The starting design is a 125-residue nanobody directed at an acylphosphatase from Bacteroidota. It has no settled position on the target, because the modelling cannot place it reliably. All structures and effects described here are unverified predictions from a structural model.

Target sequence: MIQSIQLVITGRVQGVFYRASMRDKAEALGASGFVQNREDGSVYAEIEGEAQVLGKLIDWCHAGPAGARVDGVKATHQPAKGYQGFAIRRS

Starting nanobody: EVQLQASGGGFVQPGGSLRLSCAASGYTSFFLLMGWFRQAPGKEREFVSAIRTGDSGKTYYADSVKGRFTISRDNSKNTVYLQMNSLRAEDTATYYCAPSGTVRRAIRIEDFEYWGQGTQVTVSS

A model of the two together, with the target as the first chain:
Amino acid sequence: MIQSIQLVITGRVQGVFYRASMRDKAEALGASGFVQNREDGSVYAEIEGEAQVLGKLIDWCHAGPAGARVDGVKATHQPAKGYQGFAIRRS
Amino acid sequence: EVQLQASGGGFVQPGGSLRLSCAASGYTSFFLLMGWFRQAPGKEREFVSAIRTGDSGKTYYADSVKGRFTISRDNSKNTVYLQMNSLRAEDTATYYCAPSGTVRRAIRIEDFEYWGQGTQVTVSS
Repeated sequence: MIQSIQLVITGRVQGVFYRASMRDKAEALGASGFVQNREDGSVYAEIEGEAQVLGKLIDWCHAGPAGARVDGVKATHQPAKGYQGFAIRRS
Repeated sequence: EVQLQASGGGFVQPGGSLRLSCAASGYTSFFLLMGWFRQAPGKEREFVSAIRTGDSGKTYYADSVKGRFTISRDNSKNTVYLQMNSLRAEDTATYYCAPSGTVRRAIRIEDFEYWGQGTQVTVSS
């Protein structure tokens, strides 16, 4: 079953290649959606895929790339939107 | 809608064991954590244990229960268990399970939602 999840990632997560790294991880796992920076300093994403795929991606999100310090991850379920591929969006 | 069922409580002698179960259904808003909390009469609800729902399965324990309680998940069911060994009178409480869509460096009760009915654990002294 395809699930769709909103993520808010807080901490020192901008300017550390978080979005590019997340896209690479999502593509390797076969997850769809997008990631973007927000003006409040957080990273926002919407991810879609099977639960196992999304679980692996979220586990990665807790660590992020080497330069990141992740202070929190908030996940919220949403109805599937049918994303194709995984994109970086500009805010 | 998220539906929670906590079960497995009962009466037990000190030193005994019980296994609690928490079955959740509905959305995956608790995808990040499932937690156990307890509340004795006249006290505030306190953290007991939590487990991440992702691949890591990382576990968390309150200091008061480390070495005695073990949290686990059933891969084939949407169910979390709390194995309670070496029970003491001070473990007497109503035990609640609740999911959280937020993981922080420290467990915060404010991050947990959809509190269901608890299950009573009574340890006779």

Residues are numbered sequentially along each chain, without an antibody numbering scheme. Every mutation is in the nanobody, whose binding loops are CDR1, CDR2 and CDR3. Each mutant is made from, and compared with, the current lead, the best design so far.

## Mutant 1: position 101

Q: Is the predicted effect of Gly101 to Thr on affinity positive, negative, or null?

A: Positive. The nanobody now settles onto the target. In CDR3, Thr101 hydrogen bonds to target Lys74 and pairs backbone to backbone with target Ala75, both in a strand. Threonine adds a hydroxyl and favors an extended backbone, so it plausibly steadies a loop that glycine leaves flexible. This mutant becomes the current lead.

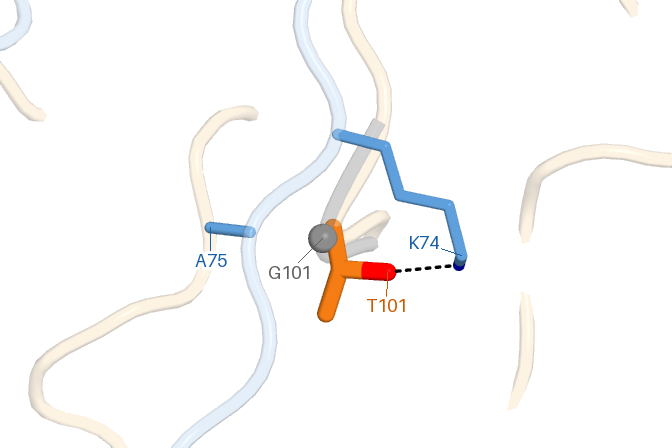
Gly101 to Thr beside target Lys74 and Ala75, with the old residue in gray, the new in orange and the target's residues in blue. These views use one predicted model apiece and draw its polar contacts as dashes; the description keeps to bonds found in a majority of the models.

## Mutant 2: position 55

Q: Does Asp55 to Glu make the modelled association less stable?

A: No, predicted stability is about the same. Either acid at this CDR2 position rests against target Lys56 and makes a backbone hydrogen bond to target Asp59. Glutamate avoids the close approach of like charges at Asp59, but the nanobody's Phe30 loses contact with target Ile5. These changes may cancel, and Asp55 stays.

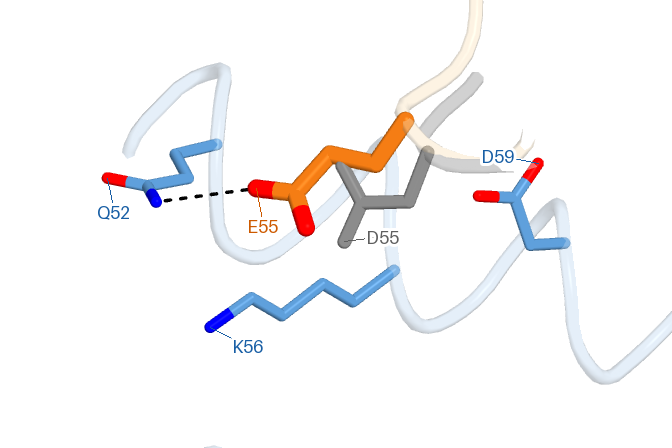
Asp55 to Glu, with target Gln52, Lys56 and Asp59.

## Mutant 3: position 105

Q: Is Arg105 to Tyr likely to hurt the interaction with the target?

A: Yes, it is predicted to hurt badly. Arg105 in CDR3 forms a salt bridge with target Asp71 and lies against target Arg69 despite their shared charge. With tyrosine, the nanobody cannot be placed reliably. A neutral ring cannot make the salt bridge, which probably matters more than relief from repulsion. Arg105 is kept.

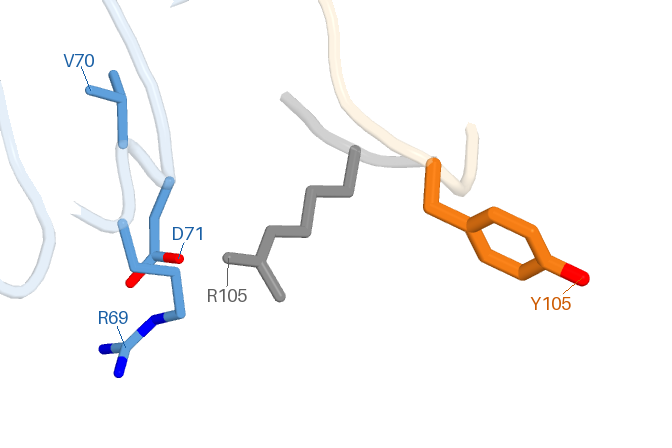
Arg105 to Tyr, with target Arg69, Val70 and Asp71.

## Mutant 4: position 52

Q: Is Arg52 to Tyr an upgrade over the current lead for predicted binding?

A: No, it's a downgrade. Arg52 in CDR2 leans on His62 in a target helix, whereas the mutant's placement is uncertain. Tyrosine can also sit well against histidine, so the contacts offer no clear explanation. The current lead is unchanged.

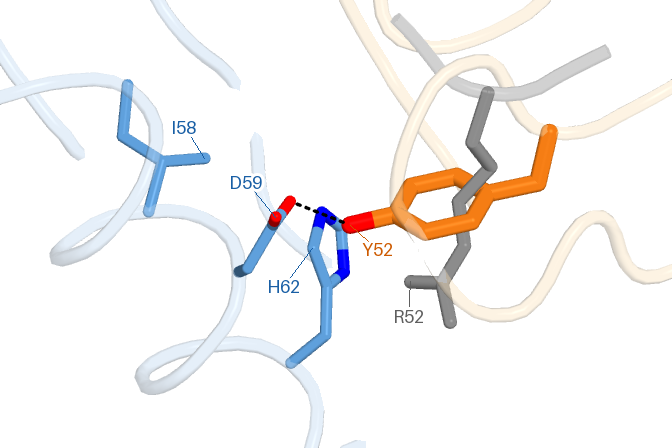
Arg52 to Tyr, with target Ile58, Asp59 and His62.

## Mutant 5: position 103

Q: Is predicted binding lower or higher after Val103 to Gln?

A: Lower. Val103 in CDR3 touches target His62 and pairs its backbone with target Val73. With glutamine, no dependable arrangement emerges. A compact, branched side chain probably supports this strand pairing better than a long, polar one. Val103 remains.

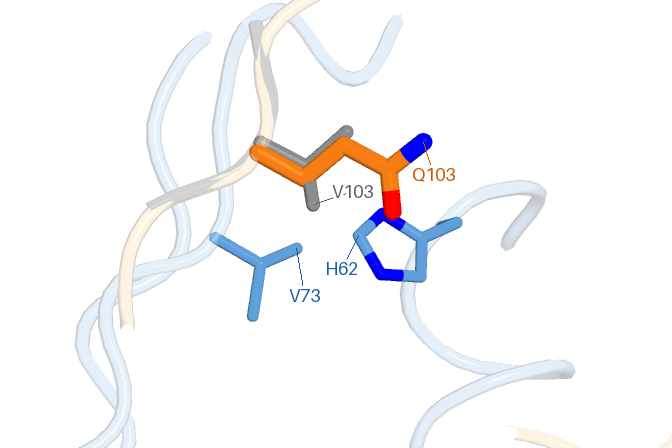
Val103 to Gln, with target His62 and Val73.

## Mutant 6: position 30

Q: Up, down, or flat: how does Phe30 to Pro affect predicted binding?

A: Down. Phe30 in CDR1 contacts target Gln3 and Ile5. Proline keeps Ile5 and trades Gln3 for target Ala75, Thr76 and His77, while the nanobody's Arg105 loses contact with target Arg69. The wider reach does not pay off, perhaps because proline constrains the loop's backbone. The mutation is dropped.

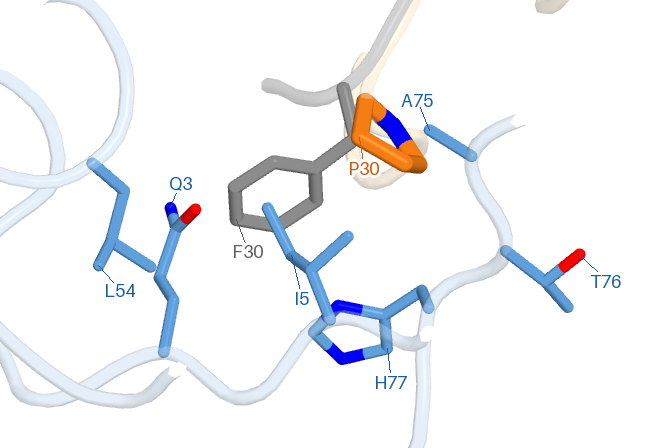
Phe30 to Pro, with target Gln3, Ile5, Ala75, Thr76 and His77.

## Mutant 7: position 30

Q: Is the expected effect of Phe30 to Val on affinity positive, negative, or null?

A: Positive. Valine gives up phenylalanine's contact with target Gln3 and nestles against target Ile5, Ala75, Thr76 and His77. Proline reaches the same residues, so those contacts alone cannot explain the gain. Valine may fit this strand surface without proline's backbone restriction. Val30 joins Thr101 in the current lead.

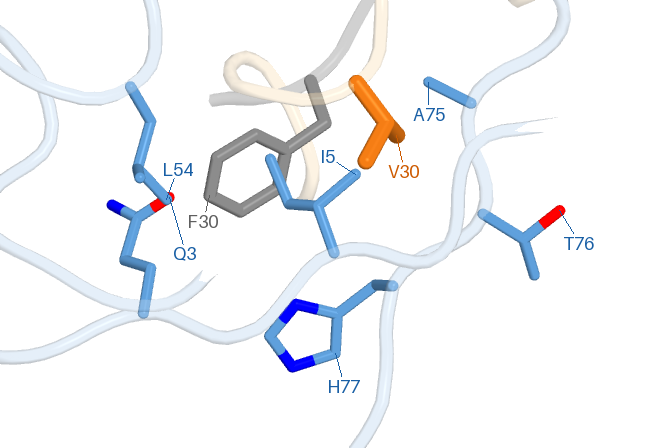
Phe30 to Val, with target Gln3, Ile5, Ala75, Thr76 and His77.

## Mutant 8: positions 29 and 56

Q: Do Ser29 to Thr and Ser56 to Asp together make the modelled association less stable?

A: No, it is predicted to become more stable. In CDR1, Thr29 keeps serine's hydrogen bond to target Gln3 and, with an extra methyl group, also touches target Ile5. In CDR2, Asp56 loses serine's backbone hydrogen bond to target Asp59 and puts a like charge near it. The threonine looks more helpful chemically, but neither mutation is tested alone, so neither can be credited. Both are carried forward.

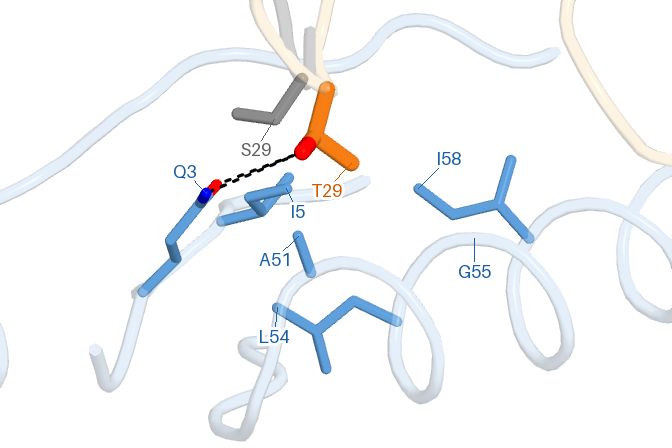
Ser29 to Thr, with target Gln3, Ile5 and nearby helix residues Ala51, Leu54, Gly55 and Ile58.

## Mutant 9: position 54

Q: Would Gly54 to Ile be expected to hurt the interaction?

A: Yes, the predicted harm is large. Gly54 in CDR2 only grazes target Asp59, and with isoleucine the nanobody has no clear resting place. There may be no room for a branched side chain by the helix, or the loop may need glycine's backbone freedom. Gly54 stays.

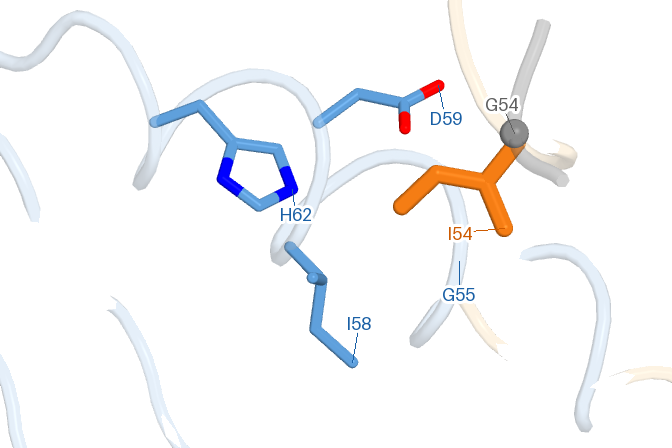
Gly54 to Ile, laid onto the earlier design's pose, with target Gly55, Ile58, Asp59 and His62.

## Mutant 10: position 32

Q: Is Leu32 to Ser an upgrade over the current lead for modelled binding?

A: No, it's a steep downgrade. Leu32 in CDR1 covers a nonpolar patch where the target's helix residue Ile58 meets its strand residues Val73 and Ala75. The serine mutant cannot be positioned with confidence. A small, polar side chain presumably leaves this patch poorly filled. Leu32 is retained.

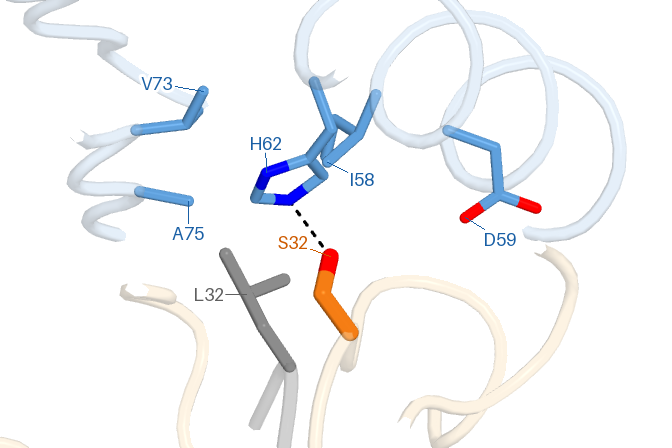
Leu32 to Ser, with target Ile58, Val73 and Ala75.

## Mutant 11: position 105

Q: Is computed binding lower or higher after Arg105 to Trp?

A: Much lower. In the current lead, Arg105 lies against target Arg69 and holds target Asp71 through both a salt bridge and a backbone hydrogen bond. Tryptophan leaves the complex poorly defined. As with tyrosine, aromatic surface seems no substitute for positive charge, and arginine stays.

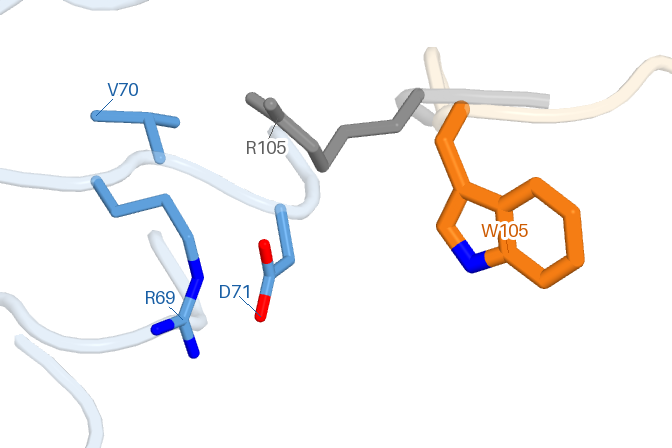
Arg105 to Trp, with target Arg69, Val70 and Asp71.

## Mutant 12: position 105

Q: Up, down, or flat: what does Arg105 to Lys do to predicted binding?

A: Flat. Lysine preserves the salt bridge and backbone hydrogen bond with target Asp71. It rests on Asp71 instead of target Arg69, though its charge is near the latter, and the nanobody's Leu32 loses contact with target Ile58. Set beside the two aromatic mutants, this suggests that a positive charge on a flexible chain is what counts. With no gain, Arg105 remains.

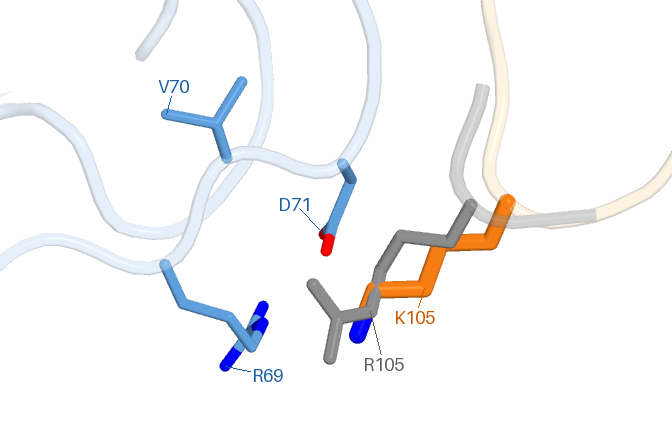
Arg105 to Lys, with target Arg69, Val70 and Asp71.

## Mutant 13: position 32

Q: Is the modelled effect of Leu32 to Phe on affinity positive, negative, or null?

A: Strongly negative. Leucine fits against target Ile58, Val73 and Ala75, but phenylalanine yields no trustworthy placement. Being hydrophobic is apparently not enough, and the rigid ring may be too bulky for this spot. The current lead stands.

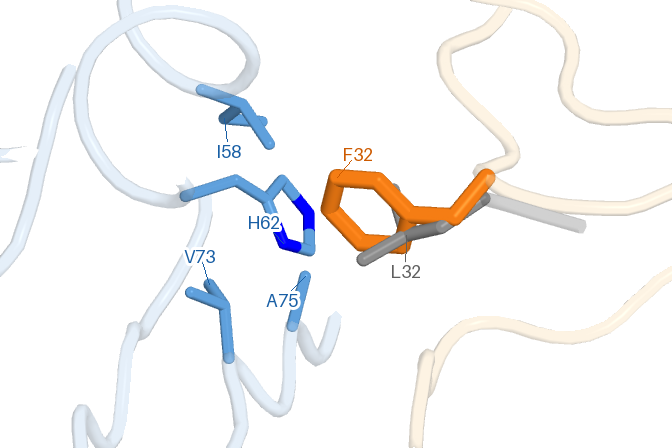
Leu32 to Phe, with target Ile58, His62, Val73 and Ala75.

## Mutant 14: position 52

Q: Does Arg52 to Tyr, made in the current lead, make the predicted association less stable?

A: No, it is expected to become more stable. Arginine simply lies against target His62, while tyrosine keeps that contact and hydrogen bonds to both His62 and target Asp59. The nanobody's Asp55 now also rests on target Asp59, and its Val103 on target Val73. Its Asp56 no longer crowds the charge of Asp59, though its Leu32 loses touch with target Ile58.

The same mutation fares worse in mutant 4, before Thr29, Val30 and Asp56 are present. Those changes may position the loops so that tyrosine can use its hydroxyl, a reminder that a mutation's effect depends on its background. Tyr52 enters the current lead.

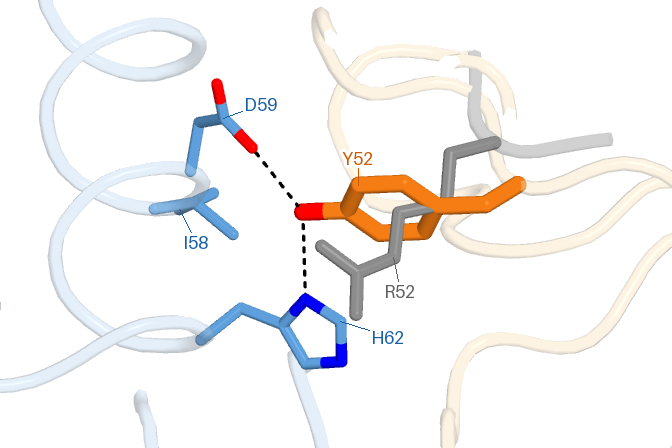
Arg52 to Tyr, with target Ile58, Asp59 and His62.

## Mutant 15: position 29

Q: Is Thr29 to Trp likely to hurt the interaction with the target?

A: Yes, severely, by this prediction. Thr29 hydrogen bonds to target Gln3 and touches target Ile5, whereas the tryptophan mutant finds no definite position. Serine and threonine both offer a small hydroxyl-bearing side chain, and a large double ring probably cannot fit the same way. Thr29 is kept.

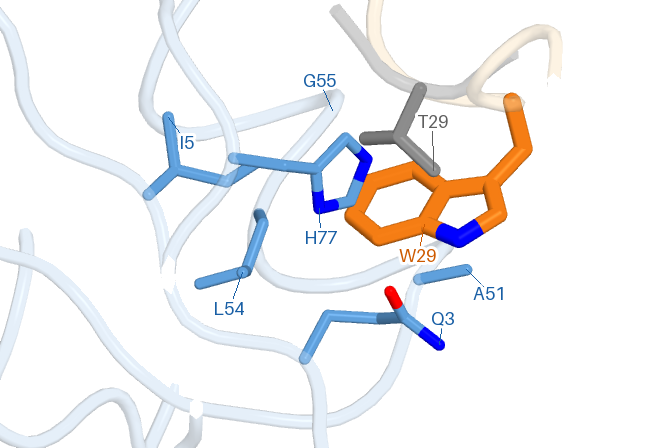
Thr29 to Trp, with target Gln3, Ile5, Leu54 and His77.

## Mutant 16: position 102

Q: Is Thr102 to Lys an upgrade over the current lead for expected binding?

A: No, it's a major downgrade. Thr102 in CDR3 merely brushes target Val73 and Lys74, yet with lysine the docking becomes uncertain. The new charge may repel Lys74, or losing threonine may loosen the stretch between the nanobody's two backbone-paired residues, Thr101 and Val103. Thr102 stays.

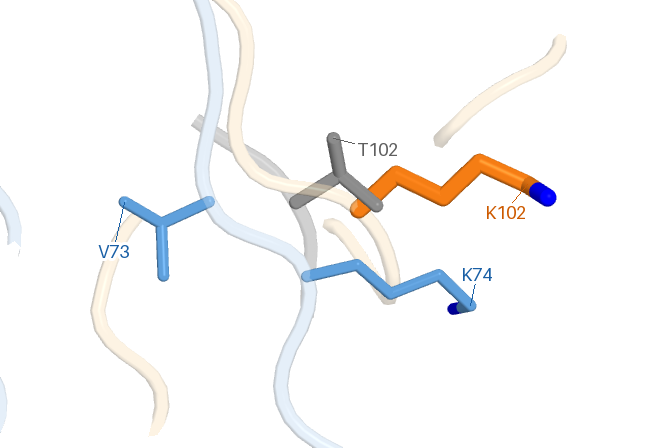
Thr102 to Lys, laid onto the earlier design's pose, with target Val73 and Lys74.

## Mutant 17: position 52

Q: Is predicted binding lower or higher after Tyr52 to Asp?

A: Far lower. Tyr52 lies against target His62 and hydrogen bonds to it and to target Asp59. With aspartate, the model cannot settle on a complex. The short acid probably lacks the reach of tyrosine or arginine, and it adds negative charge near Asp59. Tyr52 is retained.

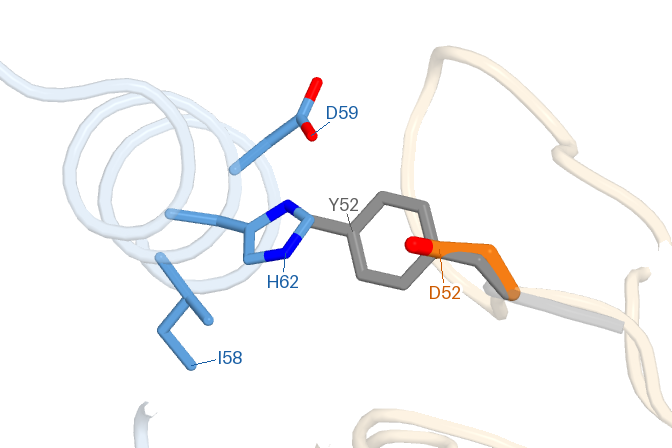
Tyr52 to Asp, laid onto the earlier design's pose, with target Ile58, Asp59 and His62.

## Mutant 18: positions 32 and 103

Q: Up, down, or flat: how do Leu32 to Trp and Val103 to His together affect modelled binding?

A: Sharply down. Leu32 contacts target Val73 and Ala75, while Val103 touches target His62 and Val73 and pairs with the latter's backbone. The double mutant has no reliable placement. Two rings may overcrowd the area around Val73, though the blame cannot be divided between them. Neither mutation is kept.

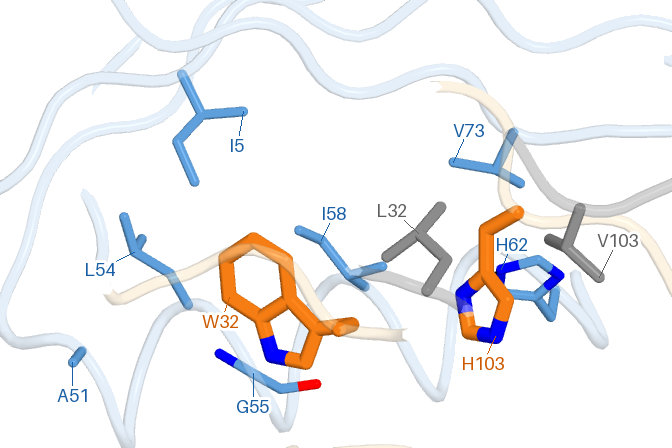
Leu32 to Trp and Val103 to His, with target Ile5, Ile58, His62 and Val73.

## Mutant 19: position 32

Q: Is the predicted effect of Leu32 to Ile on affinity positive, negative, or null?

A: Strongly negative. Leucine sits against target Val73 and Ala75, and even its isomer leaves the nanobody's position unresolved. Isoleucine has the same size but branches closer to the backbone. Together with the serine and phenylalanine results, this suggests that the site selects for shape as well as hydrophobicity. Leu32 stays.

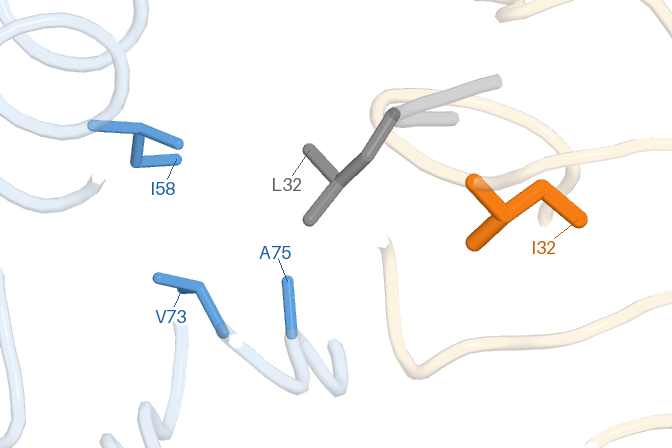
Leu32 to Ile, with target Ile58, Val73 and Ala75.

## What this target wants from a binder

The best design overall is mutant 14, carrying Ser29 to Thr, Phe30 to Val, Arg52 to Tyr, Ser56 to Asp and Gly101 to Thr. It is predicted to bind far better than the starting design, and its interface is modelled with confidence.

Final nanobody: EVQLQASGGGFVQPGGSLRLSCAASGYTTVFLLMGWFRQAPGKEREFVSAIYTGDDGKTYYADSVKGRFTISRDNSKNTVYLQMNSLRAEDTATYYCAPSTTVRRAIRIEDFEYWGQGTQVTVSS

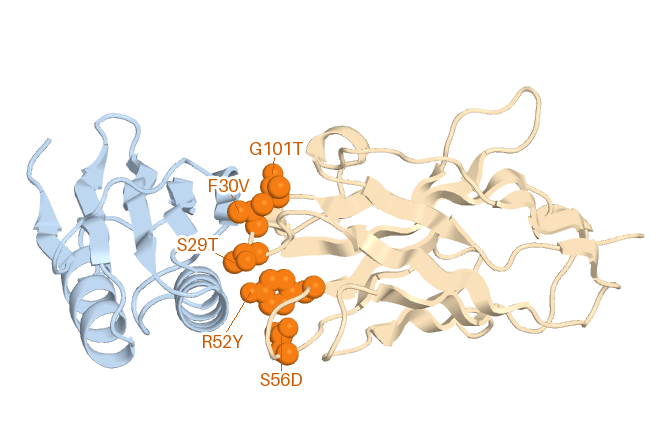
The whole final complex, with the target in pale blue, the nanobody in pale orange and the side chains that differ from the start as orange spheres.

The predictions favor a CDR3 that runs along the target's strand, with Thr101, Val103 and Arg105 pairing backbone to backbone with target Ala75, Val73 and Asp71 respectively. Compact, branched side chains suit positions 101 to 103. Position 105 calls for arginine or lysine to form the salt bridge with target Asp71.

In CDR1, they favor a small hydroxyl-bearing residue at 29 for target Gln3, valine at 30 for target Ile5 and Ala75 through His77, and leucine specifically at 32 for target Val73 and Ala75. The nanobody's Tyr27 also contacts target Gln3 and His77, but its importance is untested.

In CDR2, they favor glycine at 54 and, once the other mutations are in place, tyrosine at 52 to engage Asp59 and His62 on the target's helix. Either acid serves at 55.

The predictions argue against large rings at 29, 32 and 105, serine or isoleucine at 32, proline at 30, aspartate at 52 and glutamine at 103. They also warn against treating lightly contacting positions as free space, since isoleucine at 54 and lysine at 102 are both predicted to be very costly.